# Reshaping an antibody Fv against a DUF3006 protein

The surface covered by the starting antibody lay mostly on strands and loops of the target, a DUF3006 domain-containing protein from Halalkalibacter oceani. It combined a hydrophobic patch, a polar turn and a rim of charged side chains.

Target: MKAVIDRIVDQAFVVLLVGTEEKEMIFPKEAFSFPVKEGLQLDIELAGDQLLRAKKADTPNKADPLERLRKRQHSRYKRKER

Starting Fv: VH: EVQLQQSGAELVRPGASVKLSCKASGYTFTDLPMHWVKQTPVHGLEWIGAILISVGVTVYNQKFKGKATLTADISSTTAYMELRSLTSEDSAVYFCISMNQDIGVDYWGQGTTLTVSS VL: DIVMTQSPSSLAVSAGEKVTLSCKSSQSLFNENQNKNLLAWYQQKPGLSPTLLIYWASTRDSGVPDRFTGSGSGTDFTLTITSVQAEDLAVYYCKQEQDLNTFGGGTKLEIK

Modelled complex:
Amino acid sequence: MKAVIDRIVDQAFVVLLVGTEEKEMIFPKEAFSFPVKEGLQLDIELAGDQLLRAKKADTPNKADPLERLRKRQHSRYKRKER
Amino acid sequence: EVQLQQSGAELVRPGASVKLSCKASGYTFTDLPMHWVKQTPVHGLEWIGAILISVGVTVYNQKFKGKATLTADISSTTAYMELRSLTSEDSAVYFCISMNQDIGVDYWGQGTTLTVSS
Amino acid sequence: DIVMTQSPSSLAVSAGEKVTLSCKSSQSLFNENQNKNLLAWYQQKPGLSPTLLIYWASTRDSGVPDRFTGSGSGTDFTLTITSVQAEDLAVYYCKQEQDLNTFGGGTKLEIK
Repeated sequence: MKAVIDRIVDQAFVVLLVGTEEKEMIFPKEAFSFPVKEGLQLDIELAGDQLLRAKKADTPNKADPLERLRKRQHSRYKRKER
Repeated sequence: EVQLQQSGAELVRPGASVKLSCKASGYTFTDLPMHWVKQTPVHGLEWIGAILISVGVTVYNQKFKGKATLTADISSTTAYMELRSLTSEDSAVYFCISMNQDIGVDYWGQGTTLTVSS
Repeated sequence: DIVMTQSPSSLAVSAGEKVTLSCKSSQSLFNENQNKNLLAWYQQKPGLSPTLLIYWASTRDSGVPDRFTGSGSGTDFTLTITSVQAEDLAVYYCKQEQDLNTFGGGTKLEIK
């Protein structure tokens, strides 16, 4: 099934948007045997909430991960404005 | 005011386990990952691992896999680190840190001193 | 694994002097996603917890005095303290954040 890397928190936690429903699922960086970056398209295999396999997808297509990221708010945190 | 209040000093025997706590207040506990760091005179600061509180996902430094276990209780806003099979090499000051490195947010607890002695 | 090397291991200077602390990584800390070098500097005063000084190699954390300047890129980084003050007595650590987290060995700064 298809997923995209939505964001990587603290360079340690990989947040996926899975399938057409864009269900958010989070995995440790070590679950991926390849370098990860935001916007990377994946083919994945799941068993419930477990990630069994992940591979880079070789067909970037209509869905532009960067466009989706622009629409999303990330963490709410107390950072001062300047 | 953000505060991370760590549990008091521990004196334990080799082979035992210990569970250190880190109580958070002054922010939404689930908004930030919790990291843990070990400090010794010989090795300085060593990163142990982190937990993403909202979902309980953990990442560990390979050196500490099997030694440390990170958990959190959202209802009590408390993070925990369990250290098992203690040896004298586990004697250290341990810090919890609520941080998001992607935006430069960083709050440290006061540290907990663990002494492993027979 | 990324190895972090700090130098010198210690130094002593007079108040008002300029100091330069070195931090080198075994691999590039430049992150293409964030377009930043993922290197932080921490200050630990005696008996206290570390505090963040600088993140992204050169961005001062809120409330950090202007005399602290981070610079460098790739594998070579520098913390410069202009006009050192007595309160700057501390151990200074760098930390890479590109692949999990690794601290350098620290530099102890003493004020004569």

Antibody residues carry H: for the heavy chain or L: for the light chain, target residues have no prefix, and numbering runs sequentially along each chain. At the outset, CDR-H2 lay over F13, I26, F27 and P28, CDR-H3 met D10 in the turn, and the light chain reached Q11, A12, K29, K37 and E38. Every structure described here, like every gain, loss or tie, was computed rather than measured. Each mutant was built on the best design so far, the working design, and compared with it.

## 1. H:D102->N and H:I103->Q

With H:D102->N and H:I103->Q, predicted affinity stayed about level with the starting design. In CDR-H3, the asparagine removed a negative charge beside D10, kept the hydrogen bond to its backbone and added one to that of I8. The glutamine lay against K78, R79 and K80, where isoleucine had only grazed R79. These plausible contacts brought no clear benefit, and neither replacement was kept.

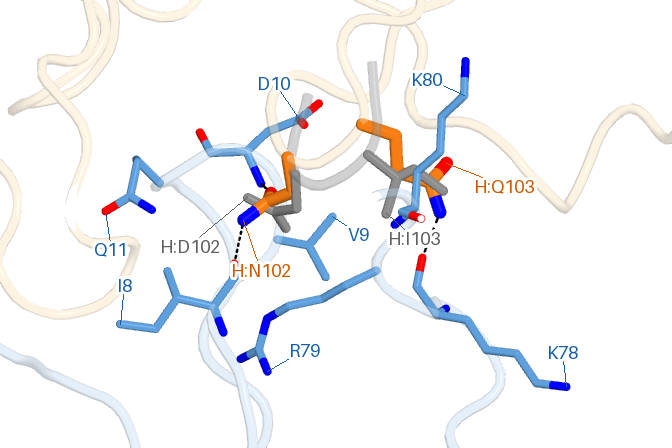
H:D102->N and H:I103->Q near I8, D10 and K78 to K80, with old side chains gray, new ones orange and target residues blue. The close-ups each come from a single predicted structure, whose polar contacts are dashed; the description keeps to bonds found in a majority of the models.

## 2. H:L52->A, H:V57->P and L:D99->P

When H:L52->A, H:V57->P and L:D99->P were made, modelled recognition deteriorated sharply. H:L52 and H:V57 had covered F13 and I26, while L:D99 had formed a salt bridge with K29. The mutant could not be placed reliably and was discarded. Lost hydrophobic cover, lost charge pairing or the backbone constraints of proline could each have contributed.

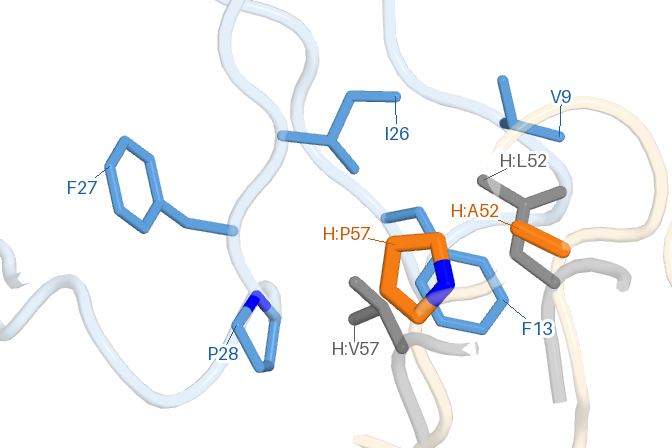
H:V57->P and H:L52->A beside F13, I26, F27 and P28.

## 3. H:V59->W

Once H:V59->W was in the sequence, computed affinity was far lower. The CDR-H2 valine had fitted against A12, F13 and P28, and no trustworthy binding geometry emerged with tryptophan. The indole was probably too large for that space, and the replacement was dropped.

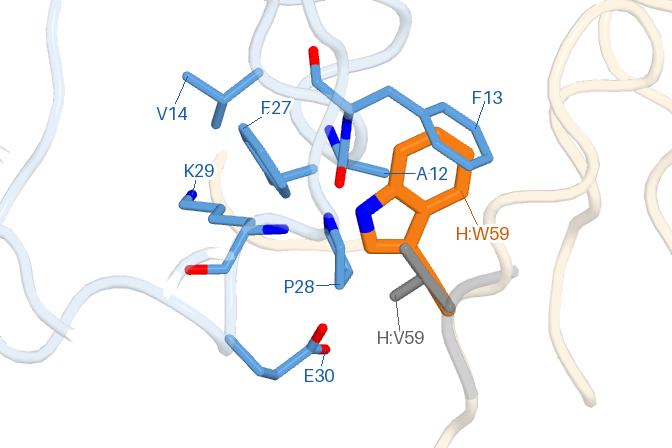
H:V59->W laid onto the earlier design's pose, near A12, F13 and P28.

## 4. L:Y55->F

The predicted effect of L:Y55->F was binding neither appreciably stronger nor weaker. This framework position made no lasting contact with the target with or without its hydroxyl, which may explain the indifference. H:I103 settled against R79, but the working design stayed as it was.

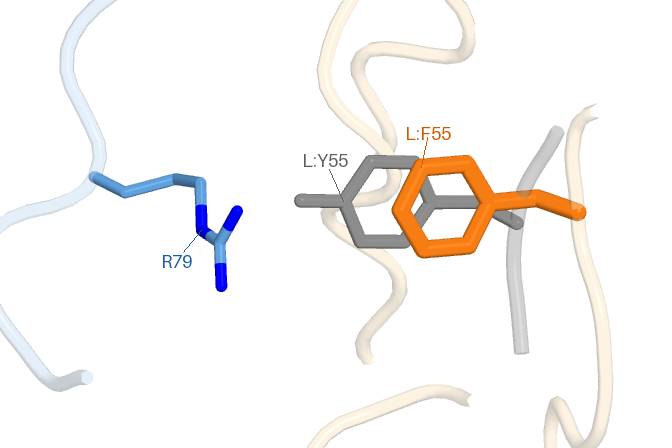
L:Y55->F shown with R79 of the target.

## 5. H:G104->S

With H:G104->S present, the antibody's modelled hold remained about the same. Unlike the glycine, the CDR-H3 serine touched R82 and hydrogen-bonded to it through its own backbone. Meanwhile L:N33 lost its packing against K37, and L:Q98 its bond to K29. Gains and losses may have cancelled, and glycine was retained.

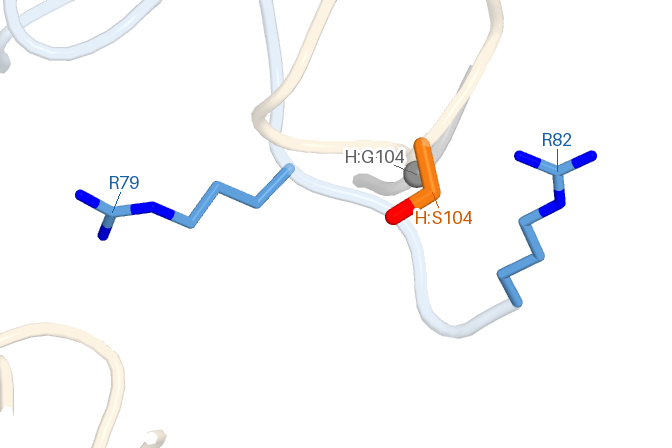
H:G104->S shown with R79 and R82.

## 6. H:V57->G and H:D102->R

The pair H:V57->G and H:D102->R severely impaired predicted binding. Glycine removed the side chain that had covered F13, I26 and F27, while arginine put a long cation where aspartate had bonded to the D10 backbone. Reversing a charge beside D10 looks attractive on paper, but the complex was too uncertain to show what the arginine did. Both were discarded, their effects unseparated.

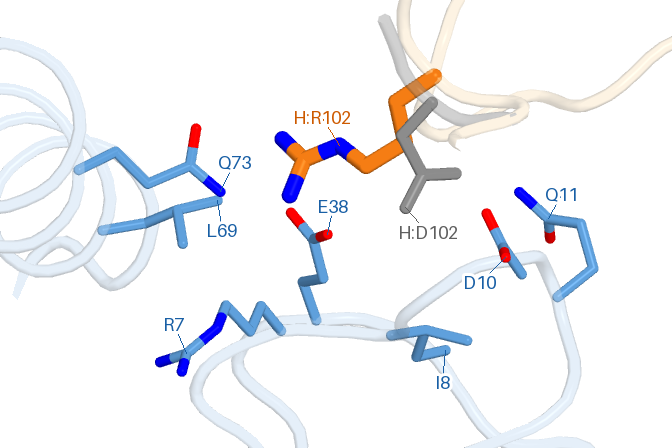
H:D102->R with R7, I8, D10, Q11 and E38 among the surrounding residues.

## 7. L:L100->K

After L:L100->K, the working design's computed affinity was essentially retained. This CDR-L3 position exchanged a nonpolar contact with A12 for a salt bridge with E30, and the L:Q98 backbone let go of K29. Exposed ion pairs often gain little over hydration, so this may have been an even trade. Leucine stayed.

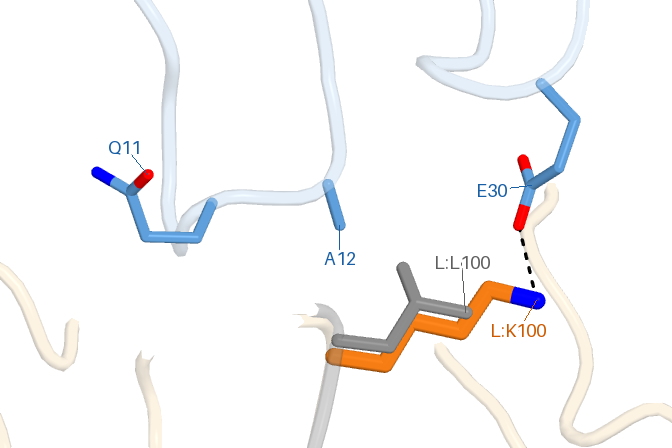
L:L100->K near Q11, A12 and E30.

## 8. H:L52->F, H:T58->L and L:R60->Y

When H:L52->F, H:T58->L and L:R60->Y were introduced, predicted recognition became much poorer. Only H:L52 had been well engaged, against F13 and I26; H:T58 had skimmed F13 and P28, and L:R60 in CDR-L2 had no regular partner. Crowding by the rigid phenyl ring is a reasonable suspicion, but there was no dependable model of the complex to confirm it. None was carried forward.

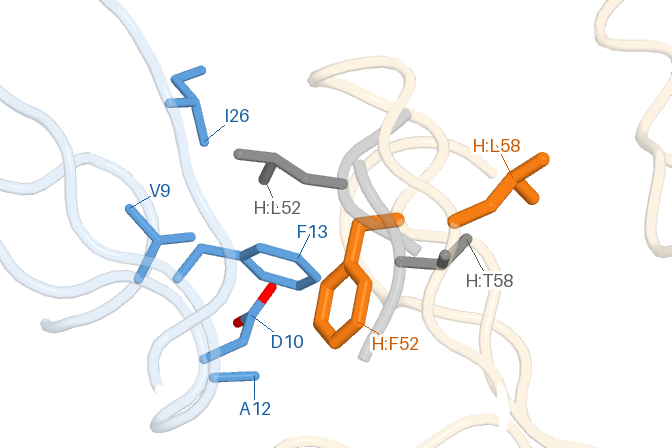
H:L52->F and H:T58->L near A12, F13 and I26.

## 9. H:I103->N and H:Y107->N

Once H:I103->N and H:Y107->N were in CDR-H3, expected affinity was practically unchanged. H:N103 traded a glancing contact with R79 for packing and a backbone hydrogen bond with R82, which L:Y55 also reached. H:N107, like the tyrosine, found no stable partner. New contacts with the target's C-terminal tail again seemed to be worth little, and the pair was set aside.

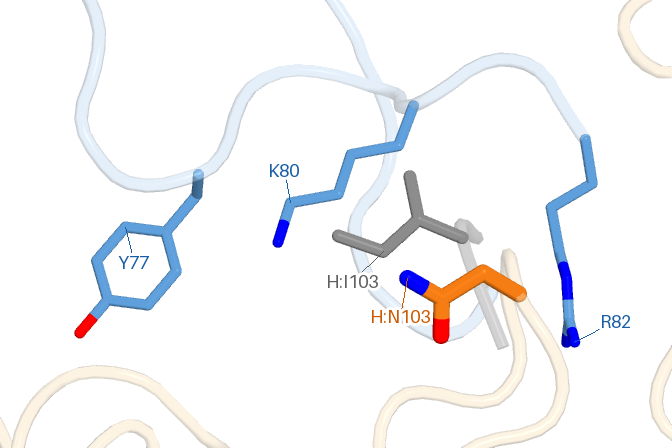
H:I103->N shown with Y77, K80 and R82.

## 10. L:Y55->D

The computed effect of L:Y55->D on binding was negligible. Aspartate engaged the target no more than tyrosine had, and L:N33 slipped off K37 at no evident cost. The aromatic ring thus appeared dispensable, although the replacement was not adopted.

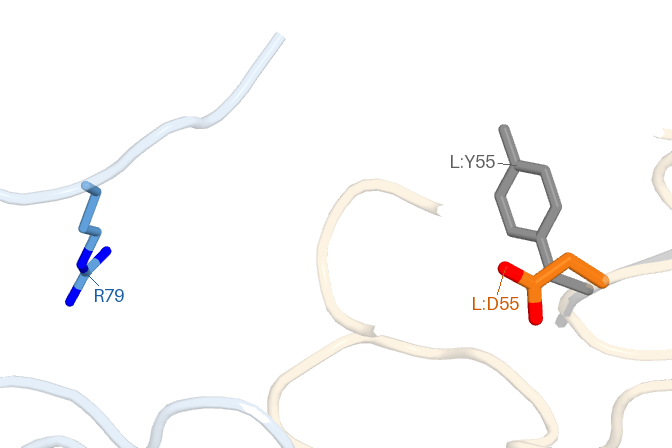
L:Y55->D shown with R79 of the target.

## 11. H:N100->R

With H:N100->R present, the predicted hold on the target tightened. The CDR-H3 asparagine had scarcely reached D10, whereas arginine lay against V9, and the H:D102 backbone gained a hydrogen bond to D10. Packing of H:H35 on D10 and of L:N33 on K37 was lost. A longer, positive side chain probably suited this acidic turn, and the mutant became the working design.

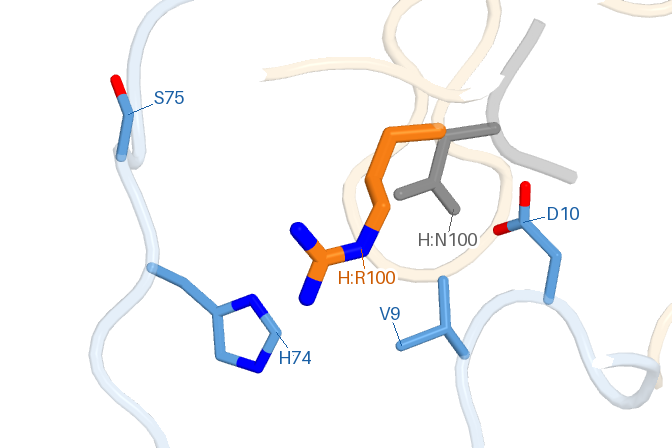
H:N100->R near V9, D10, H74 and S75.

## 12. H:Q101->T

H:Q101->T hardly moved modelled binding. Both residues bonded to D10 through their backbone, and threonine replaced glutamine's packing with a further hydrogen bond. The shared backbone interaction may have been what mattered. New contacts from H:R100 to K78 and from L:Q34 to R79 brought no evident advantage, so glutamine remained.

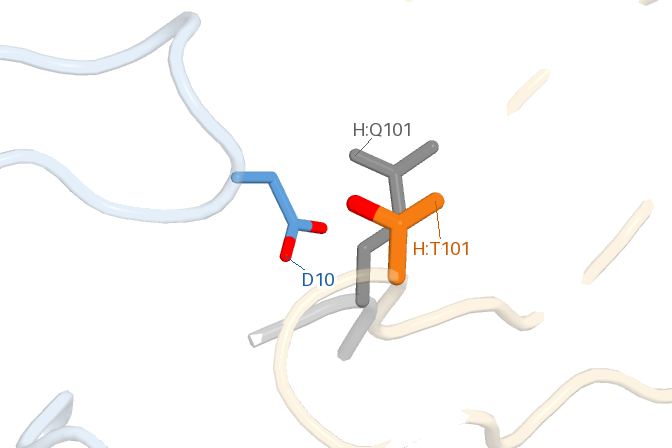
H:Q101->T beside D10.

## 13. H:V55->Y, H:Y107->S and L:Q98->S

With H:V55->Y, H:Y107->S and L:Q98->S, predicted affinity diminished relative to the working design. H:Y55 kept valine's contact with I26 and bonded to E24, the L:S98 backbone bonded to K29, and H:S107 gave up faint contacts with the tail. Elsewhere, hydrogen bonds from the H:D102 backbone to D10 and from L:N31 to Q11 disappeared. Those losses at the turn may have outweighed the gains, though no single replacement could be blamed. All were dropped.

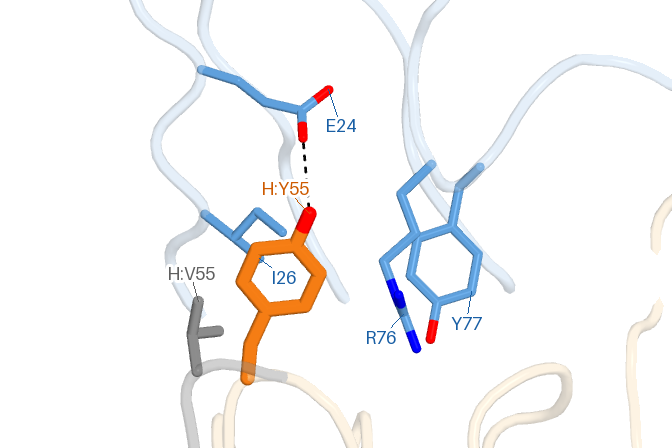
H:V55->Y near E24, I26, R76 and Y77.

## 14. H:D106->E and L:Q34->R

When H:D106->E and L:Q34->R were made, computed recognition improved. In CDR-L1, glutamine had only brushed Q11, but arginine formed a salt bridge with E38 and a hydrogen bond to the I8 backbone. H:V59 lost contact with A12, and L:N33 its packing on E38. Neither H:D106 nor H:E106 held the target, making the arginine the likelier contributor, though it was not tested alone. Both entered the working design.

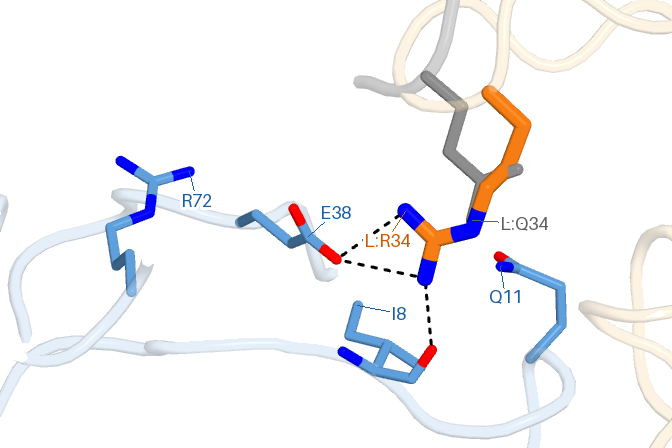
L:Q34->R among I8, Q11, E38 and R72.

## 15. H:I103->L

Once H:I103->L was in place, predicted affinity was much as before. Isoleucine had by now rested against K78 and R79, and leucine made no persistent contact, while the H:Y60 backbone gained a bond to E30. Losing tail contacts seemed to matter as little as gaining them. The leucine was not kept.

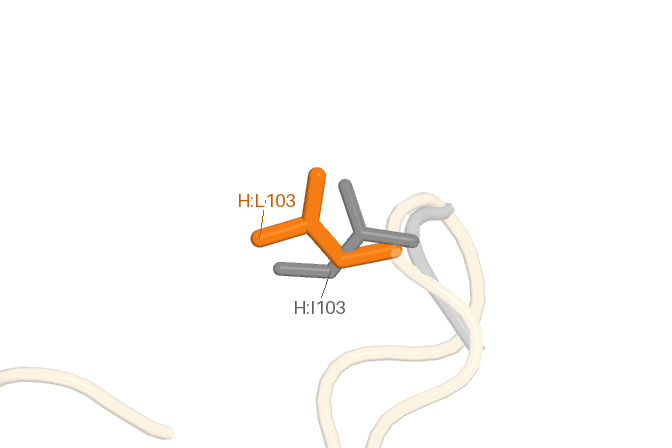
H:I103->L with the old binder laid onto the new pose and no target residue near enough to draw.

## 16. L:N33->D

The expected effect of L:N33->D was stronger binding. Asparagine had been left only loosely touching K37 and E38, whereas aspartate packed against E38 and hydrogen-bonded to its backbone. This brought two negative charges together, which would ordinarily be unfavorable. The neighboring L:R34, already paired with E38, may have offset the repulsion. The aspartate was carried forward.

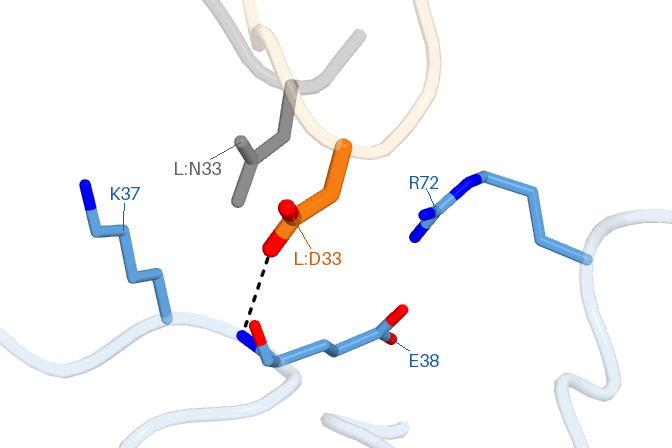
L:N33->D near K37, E38 and R72.

## 17. H:V59->P, H:I103->Q and L:Y55->Q

With H:V59->P, H:I103->Q and L:Y55->Q present, the modelled grip tightened. Proline kept valine's contacts with F13 and P28 and recovered A12. H:P33 also met F13, and L:L100 formed a main-chain hydrogen bond with the Q11 backbone. The other two replaced positions had no consistent target contact before or after. A compact ring may have seated well where tryptophan had not, but its contribution was not isolated. All three joined the working design.

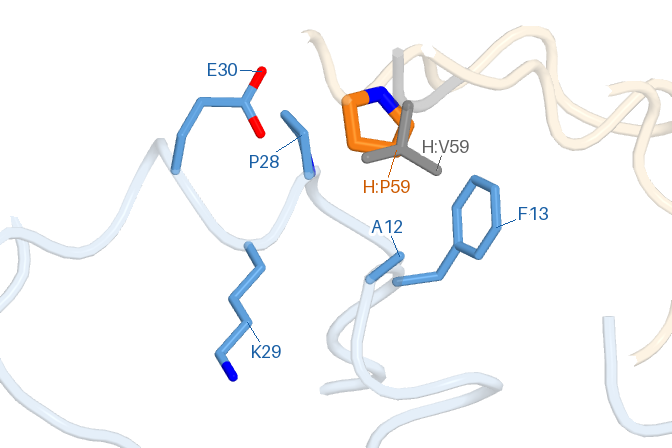
H:V59->P beside A12, F13 and P28.

## 18. H:V57->Q and H:R100->M

Together, H:V57->Q and H:R100->M greatly impaired computed binding. Glutamine preserved valine's contacts and even bonded to the I26 backbone, but it placed a polar amide on the hydrophobic patch. Methionine only grazed V9 and D10, whereas arginine had packed against V9 and, by this stage, formed a salt bridge with D10. Either change could have been costly, and both were rejected.

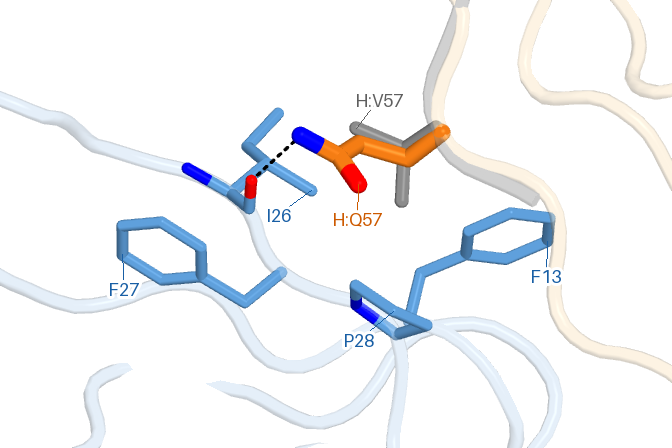
H:V57->Q against F13, I26, F27 and P28.

## The final design and what the target wants

The best design overall was mutant 17, with a confidently modelled interface and predicted binding far better than at the start. It carried H:V59->P, H:N100->R, H:I103->Q, H:D106->E, L:N33->D, L:Q34->R and L:Y55->Q.

Final Fv: VH: EVQLQQSGAELVRPGASVKLSCKASGYTFTDLPMHWVKQTPVHGLEWIGAILISVGVTPYNQKFKGKATLTADISSTTAYMELRSLTSEDSAVYFCISMRQDQGVEYWGQGTTLTVSS VL: DIVMTQSPSSLAVSAGEKVTLSCKSSQSLFNEDRNKNLLAWYQQKPGLSPTLLIQWASTRDSGVPDRFTGSGSGTDFTLTITSVQAEDLAVYYCKQEQDLNTFGGGTKLEIK

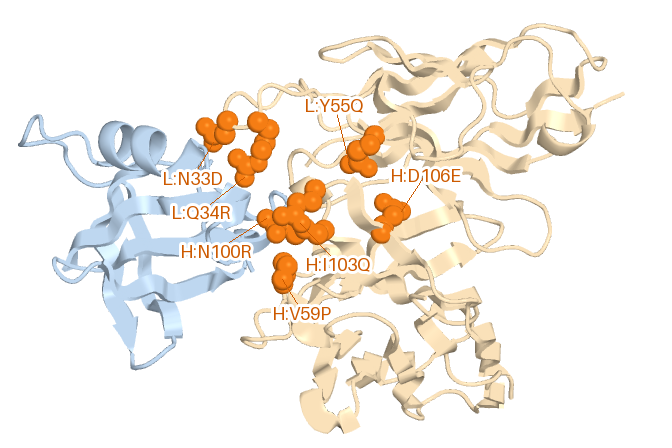
The whole final complex, with the target pale blue, the antibody pale orange and side chains that differ from the start as orange spheres.

Over A12, F13 and I26 to P28, the predictions favored nonpolar side chains of modest size: H:L52, H:V55, H:V57 and H:P59, supported by H:P33. Every mutant that lost ground had altered this CDR-H2 cluster. Tryptophan at H:59 was unfavorable on its own. The cautions against shrinking or enlarging H:52, enlarging H:55, or putting glycine, proline or glutamine at H:57 rest on combined replacements.

Around the acidic residues, the predictions favored long, positive side chains, with H:R100 reaching V9 and D10, and L:R34 reaching E38 and the I8 backbone alongside L:D33. They also favored a design that preserved the hydrogen bonds from H:Q101 and H:D102 to D10 and from L:N31 to Q11, with complementary charges at the rim, where L:D99 met K29 and H:K65 met E30. Extra contacts with the tail from K78 to R82 brought no clear predicted benefit, so the models pointed instead to a close fit on the hydrophobic patch and well-placed partners for D10 and E38.